# Designing a nanobody against a DUF4326 protein

The surface this nanobody covers on its target, a DUF4326 domain-containing protein, is made almost entirely of loops. Tyrosines and a proline offer rings to pack against, with charged side chains scattered around them.

The target sequence: MNHPLVRNHKEEYDVYIGRPSRWGNPFSLKGMTRKESLACHKKWIDGLIEAPCGTKPPTRAEIRKALKGQRLGCYCRPKPCHGDYLAAIANEKRGLFA

The starting nanobody: QLQLVESGGGLVQPGGSLRLSCAASGFTSDDPVDAWVRQPHGKGLEYIATISDKRGKIWYSDSVKGRFTISRDNAKNTLYLQMNSLKPEDTAMYYCARLEVYEGGEEREYKGQGTQVTVSS

The two are predicted to dock like this:
């Protein structure tokens, strides 16, 4: 699903989320499909796998602090983008107990 | 040949300043994304600043925000990092990194060999 705050880098955006940045997907498409790369990125954000270069994922707190309400610029759109997961985390509604 | 070459590192006292340069040669993309990444000895890589394509959007990590300034001179094909108010914890090997996106959507990443910054009394 394409999150409305994830934009192609040629559109107006606030924060660049591609490589090389804190927000980049370290699972490049060299040697895997886009679907596989996005699945690995999600697992990496969730702490379930390590990145190839050993970079640690941003925490959910870091993602919320930096990306909540921000338009995220990528090279991927209109194709599926790791930014969709980042935007979902950053903008998820949280109850008093979440 | 495509190259990123960092320079400007050295030994500096706490509170001091340094300016790092990253000379890029042989690159032909019109919309690169550049970053400074550092690695303290025996530790993982930390992205500290990114400057995007021609939109020029800049991001800083909380660890350097307000102290470091990334800039790019496209005419000289050179990326800069001005580092002020240096602390011992800024001691690391500093690398510049570049993403280029080519016709057909192919992405290529490049990283230099690094320049050492040591902040010590």
């Amino acid at each position: 699903m394409n999150h409305p705050l994830v934009r192609n880098h040629k559109e107006e955006y606030d924060v660049y989320i591609g490589r090389p940045s804190r927000w980049g997907n370290p699972f490049s498409l060299k040697g895997m499909t886009r679907k596989e790369s996005l699945a690995c990125h999600k697992k990496w954000i969730d702490g379930l796998i390590e990145a190839p270069c050993g970079t640690k994922p941003p925490t959910r707190a870091e993602i919320r602090k930096a990306l909540k309400g921000q338009r995220l610029g990528c090279y991927c759109r209109p194709k599926p983008c790791h930014g969709d997961y980042l935007a979902a985390i950053a903008n998820e509604k949280r109850g008093l107990f979440a | 040949q495509l190259q990123l070459v960092e320079s400007g590192g050295g030994l500096v006292q706490p509170g001091g300043s340094l300016r790092l340069s990253c000379a890029a040669s042989g690159f032909t993309s019109d919309d690169p994304v550049d970053a400074w990444v550092r690695q303290p000895h025996g530790k993982g890589l930390e992205y500290i600043a990114t400057i995007s394509d021609k939109r020029g959007k800049i991001w800083y990590s909380d660890s350097v925000k307000g102290r470091f300034t990334i800039s790019r001179d496209n005419a000289k094909n050179t990326l800069y990092l001005q580092m002020n108010s240096l602390k011992p914890e800024d001691t690391a090997m500093y690398y510049c990194a570049r993403l280029e996106v080519y016709e057909g959507g192919e992405e290529r990443e490049y990283k230099g060999q690094g320049t050492q910054v040591t902040v010590s009394s």

Residues are numbered sequentially along each chain, not by an antibody numbering scheme. Every structure and binding outcome here is computed, and none has been measured in an experiment.

At the start, binder V33, A35, Y47 and A97 gather around target P20. Binder E107 and E109 form salt bridges with target R19, binder L99 and V101 rest against target Y75, and the binder loop from S52 to K57 meets target Y13. Each variant is built on the best design so far, called the reference, and compared with it.

Variant 1. Incorporating T50→F is predicted to reduce affinity. The binder's threonine hydrogen-bonds to the backbone of target P20 and touches S21. Phenylalanine lies against target Y16, P20 and S21 but cannot make that bond, and binder V33 and A35 lose their hold on P20. Despite new contacts elsewhere, the ring probably crowds this spot. The starting design remains the reference.

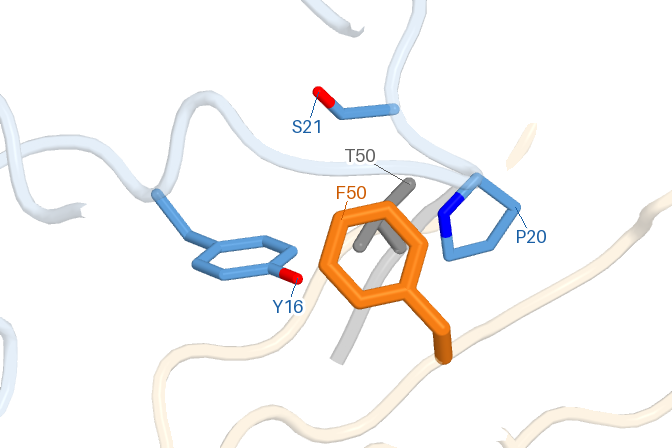
T50→F beside target Y16, P20 and S21, with the old side chain in gray, the new one in orange and target residues in blue. These views use one predicted model apiece and draw its polar contacts as dashes; the description keeps to bonds found in a majority of the models.

Variant 2. The modeled complex suggests that T50→M greatly loosens binding. Methionine also lacks the hydroxyl that bonds to the backbone of target P20, and it is much longer than threonine. Crowding is again plausible, but the binder cannot be placed reliably, so there are no new contacts to inspect. T50 stays.

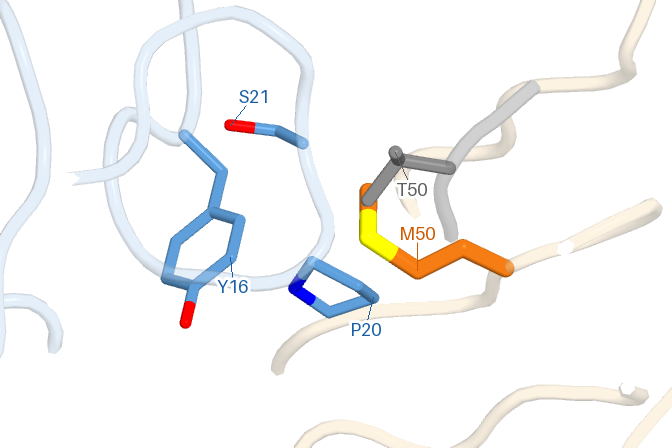
T50→M with target Y16, P20 and S21.

Variant 3. The P32→Y + V33→Y pair seems to do nothing to predicted binding. Binder position 32 makes no lasting contact with either side chain. At 33, tyrosine keeps valine's packing against target Y16 and Y75, gives up P20 and adds a hydrogen bond to target H9. Binder T50 also loses its bond to the target backbone, so gains and losses may cancel. Neither change is kept.

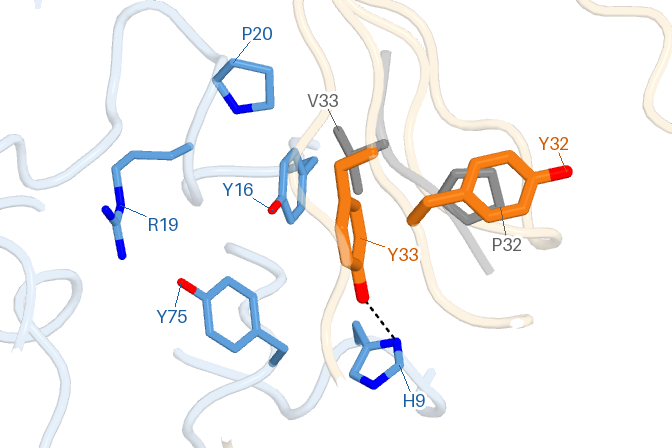
P32→Y + V33→Y with target H9, Y16, R19, P20 and Y75.

Variant 4. For E107→F + E109→Y, the computed binding verdict is unfavorable. Both binder glutamates pair with target R19 in the reference. Their aromatic replacements settle against target Y75 and P20, respectively, and the salt bridges disappear. The added packing apparently cannot repay the lost charge pairing, and the glutamates stay.

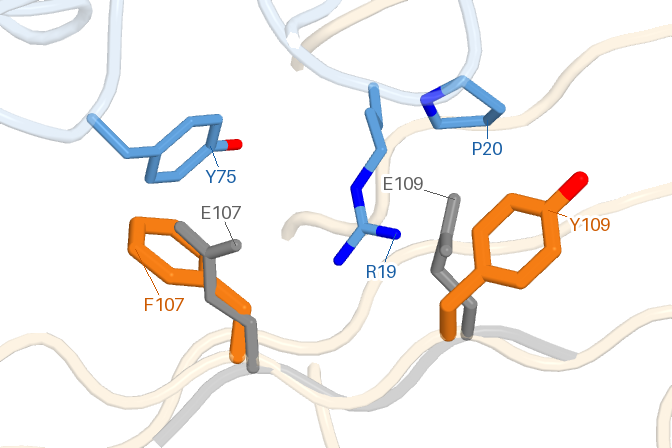
E107→F + E109→Y with target R19, P20 and Y75.

Variant 5. Incorporating S52→V is expected to leave affinity about the same. The binder trades serine's hydrogen bond to target Y13 for valine's nonpolar contact with target Y16, and the salt bridge from binder D62 to target K65 drops out. The exchange looks roughly even, and the reference keeps serine.

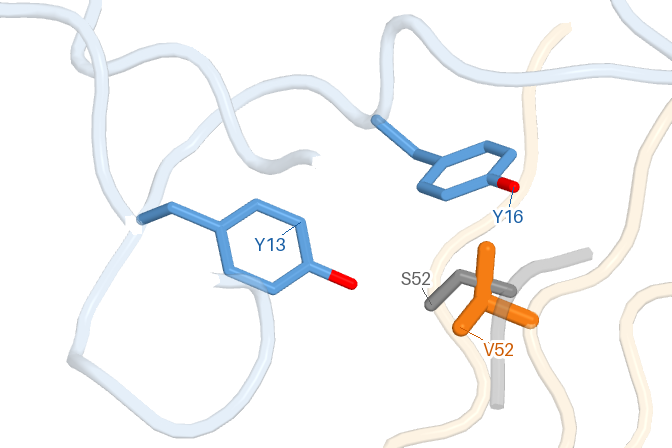
S52→V with target Y13 and Y16.

Variant 6. The modeled complex suggests that E109→D, versus the reference, tightens binding. Aspartate lies against target R19 and forms a salt bridge with it, just as glutamate does, so the contacts do not explain the gain. One possibility is that a shorter side chain has less freedom to lose on binding. This variant becomes the reference.

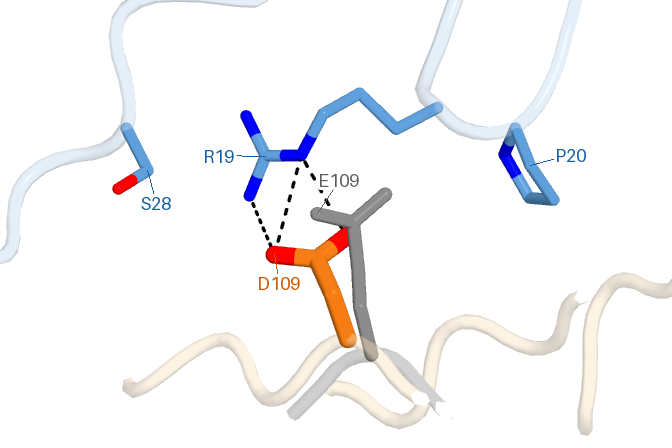
E109→D with target R19, P20 and S28.

Variant 7. The K57→S + D109→K pair seems to hurt predicted binding badly, leaving no dependable model of the complex. It removes the binder lysine that rests on target Y13 and puts a positive charge where an acid paired with target R19. Repulsion is a reasonable suspect, though the effects of the two changes cannot be separated. Both are discarded.

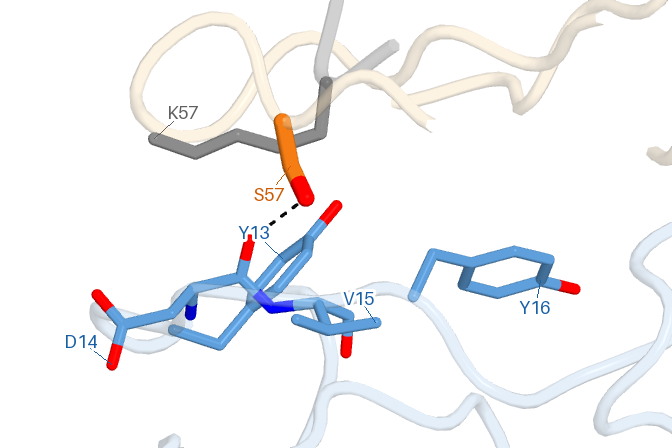
K57→S with target Y13, D14, V15 and Y16.

Variant 8. For R55→W, the predicted verdict is favorable. Binder R55 touches the target in the starting design but has no stable contact in the current reference. Tryptophan hydrogen-bonds to the backbone of target H9 and E11 and lies along E11, E12 and Y13. Its broad, rigid ring may suit this loop better than a flexible arginine. Although binder D31 and V33 lose contact with target Y75, W55 is carried forward.

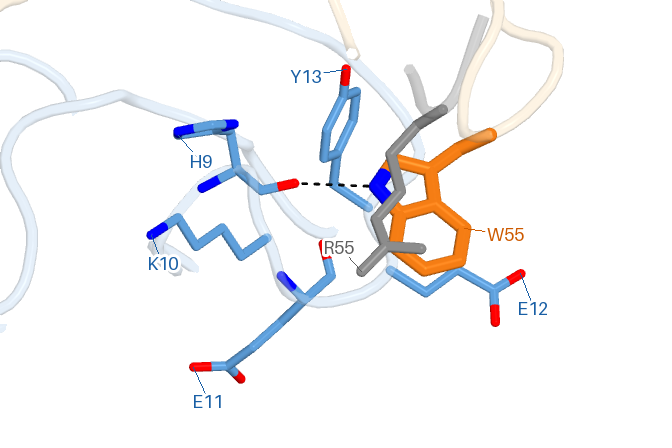
R55→W with the target stretch from H9 to Y13.

Variant 9. Incorporating R98→K + L99→P is predicted to reduce affinity sharply. Binder position 98 only grazes target P20 either way, while position 99 shifts from target R19 to Y75. Proline restricts the backbone and could distort this binder loop, but the lysine may share the blame. The reference is unchanged.

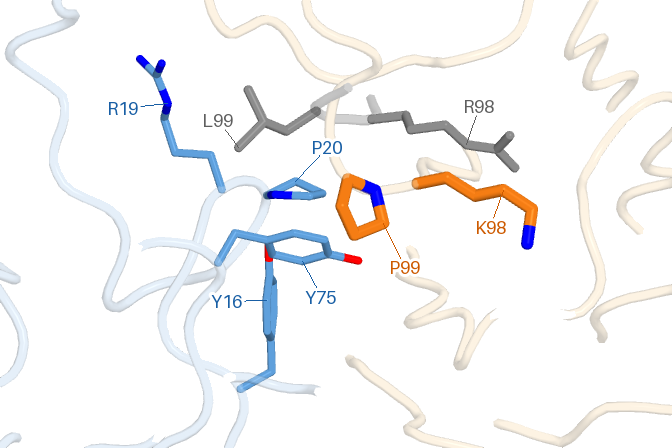
R98→K + L99→P with target Y16, R19, P20 and Y75.

Variant 10. The modeled complex suggests that D34→Y + T50→N tightens binding. Binder position 34 has no persistent target contact before or after. T50 by now only brushes target P20 and S21, and asparagine is similarly light on those residues and Y16. The new contacts lie elsewhere: binder D31 meets target H9 and bonds through its own backbone to target Y75, while binder K54 bonds to the backbone of target K10. The effect may be indirect, and neither change can be credited alone. Both enter the reference.

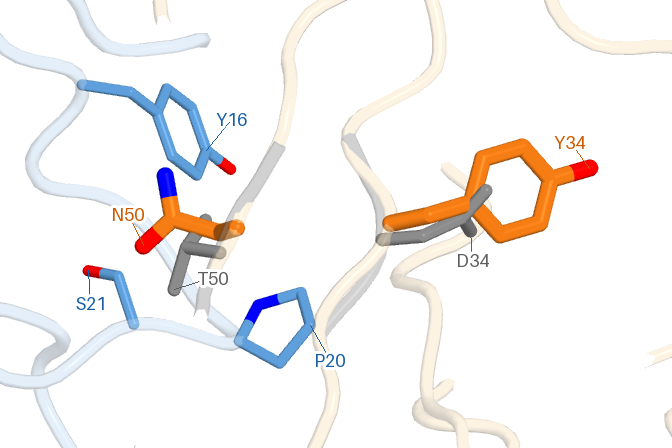
D34→Y + T50→N with target Y16, P20 and S21.

Variant 11. The D31→V + W59→V pair seems to hurt a great deal in the prediction. At binder position 31, valine loses the hydrogen bonds to target H9 and Y75. At 59, it loses tryptophan's packing against target R22. Binder K54 and W55 also give up bonds to the target backbone. Either change could be responsible, and neither is kept.

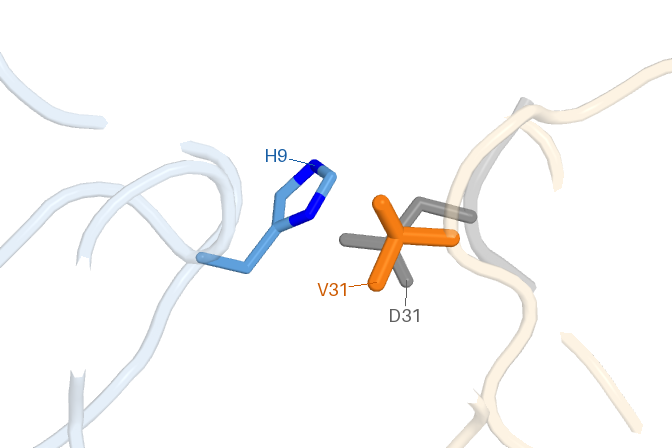
D31→V with target H9.

Variant 12. For R98→N, the computed verdict is unfavorable. Both side chains merely skim target P20, so direct contact explains little. Elsewhere, binder K54 loses its bond to target K10, and binder K57 comes near the like-charged target R71. The arginine may help set the binder's shape or angle of approach, and it stays.

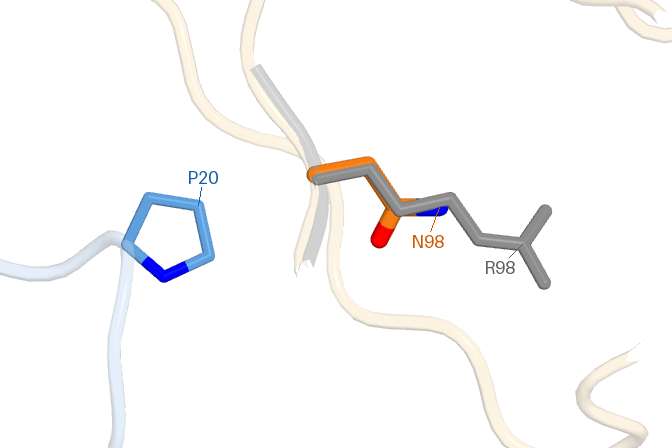
R98→N with target P20.

Variant 13. Incorporating A35→I is expected to cut affinity steeply. The binder's alanine sits against target P20. Isoleucine reaches S21 as well, but binder Y47 comes off P20, and binder K54 and W55 lose target K10. A branched side chain probably takes up too much room where a methyl group fits. A35 is retained.

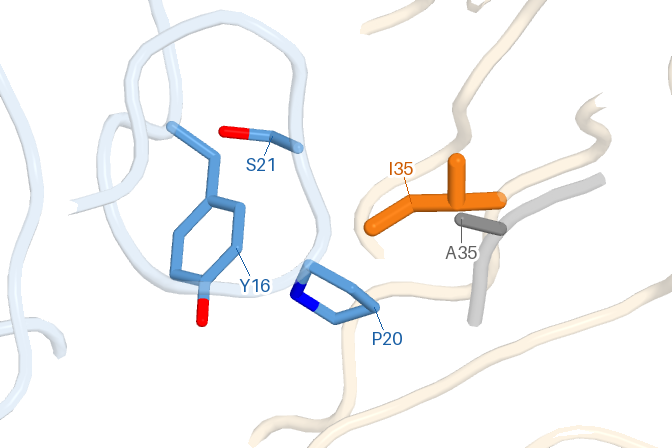
A35→I with target Y16, P20 and S21.

Variant 14. The modeled complex suggests that L99→H makes binding much looser. Histidine touches the same target residues as leucine, R19 and Y75, while binder K54 and W55 again part from target K10. A polar ring may be a poor substitute for leucine against the tyrosine and the arginine's hydrocarbon stem. The change is dropped.

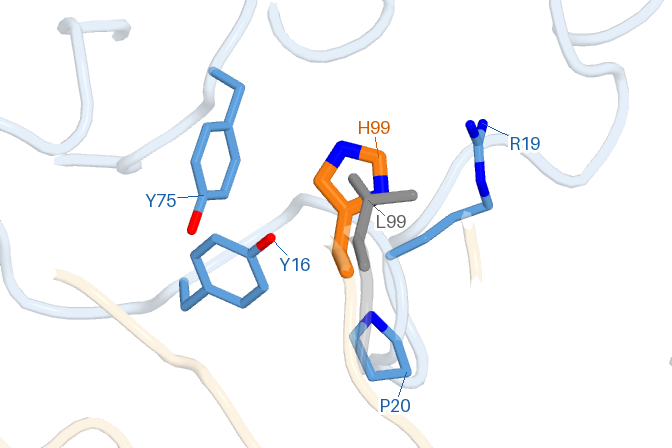
L99→H with target Y16, R19, P20 and Y75.

Variant 15. The L99→W change seems to hurt predicted binding, though less than histidine does. Tryptophan also contacts target R19 and Y75, but binder D109 no longer packs against R19. The larger ring may preserve some of leucine's nonpolar character while crowding its neighbors. Leucine stays.

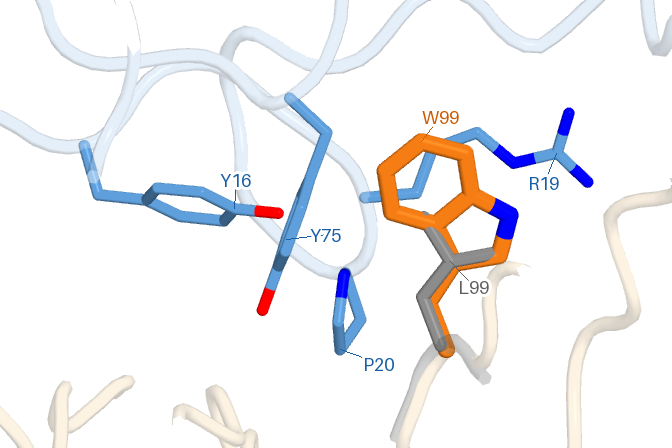
L99→W with target Y16, R19, P20 and Y75.

Variant 16. For D31→Y + K57→R, the predicted verdict is unfavorable. Tyrosine lies against target H9 and K10 but forfeits the hydrogen bonds to H9 and Y75. Arginine keeps lysine's packing on target Y13 and D14 and adds a salt bridge to E12 and a bond to the Y13 backbone, yet sits near the positive target R71. Lost bonds, including that of binder K54, and repulsion may outweigh the additions. The pair is set aside.

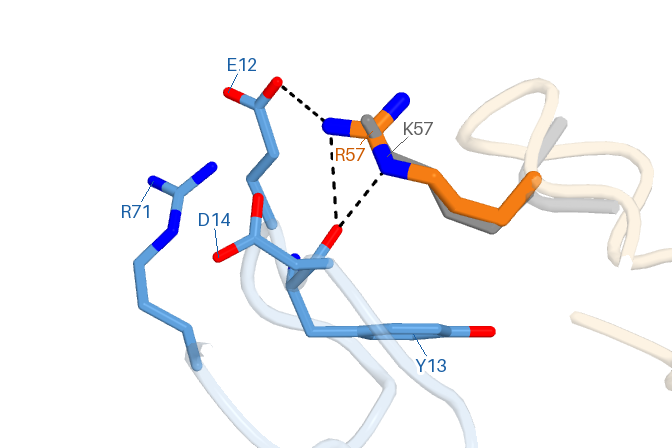
K57→R with target E12, Y13, D14 and R71.

Variant 17. Incorporating D30→T is predicted to leave affinity essentially unaltered. The binder's aspartate has only a glancing contact with target Y75, and threonine makes no consistent contact, so little appears to be at stake here. The reference keeps D30.

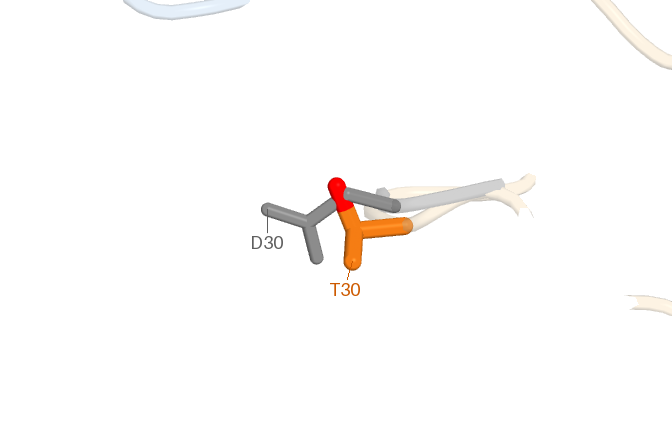
D30→T, with no target residue near enough to be drawn.

The best design overall is variant 10, which carries D34→Y + T50→N + R55→W + E109→D. It is predicted to bind far better than the starting nanobody, and its interface is modeled with confidence.

Its sequence: QLQLVESGGGLVQPGGSLRLSCAASGFTSDDPVYAWVRQPHGKGLEYIANISDKWGKIWYSDSVKGRFTISRDNAKNTLYLQMNSLKPEDTAMYYCARLEVYEGGEERDYKGQGTQVTVSS

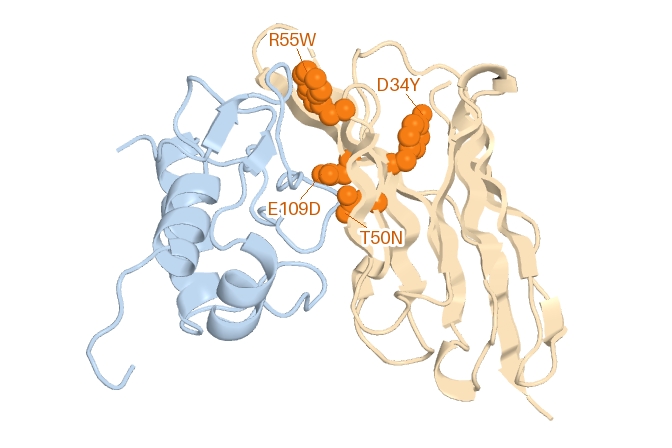
The whole final complex, with the target in pale blue, the binder in pale orange and side chains that differ from the start as orange spheres.

So what does this target want from a binder? Around target R19, the predictions favor acids at binder positions 107 and 109, with aspartate preferred to glutamate at 109. Next to them, they favor leucine at binder 99 over histidine or tryptophan, spanning target R19 and Y75, with binder V101 also against Y75. Along the target loop from H9 to Y13, they favor tryptophan at binder 55, accompanied by hydrogen bonds from binder D31, S52 and K54, although valine is tolerated at 52.

Around target P20, the predictions favor compact side chains: alanine at binder 35 and a small polar residue at 50, with N50 and Y34 supported only as a pair. The rings of binder Y47 and W59 cover the neighboring target R22. Binder R98 is worth keeping even though it hardly meets the target.

The computed results argue against bulk at binder 35 and 50. More tentatively, since these changes come in pairs, they also argue against aromatic or positive replacements for the acids facing target R19, proline at binder 99, and giving up binder D31 or W59. Several variants gain contacts and still fare worse, so weigh each new contact against what it displaces.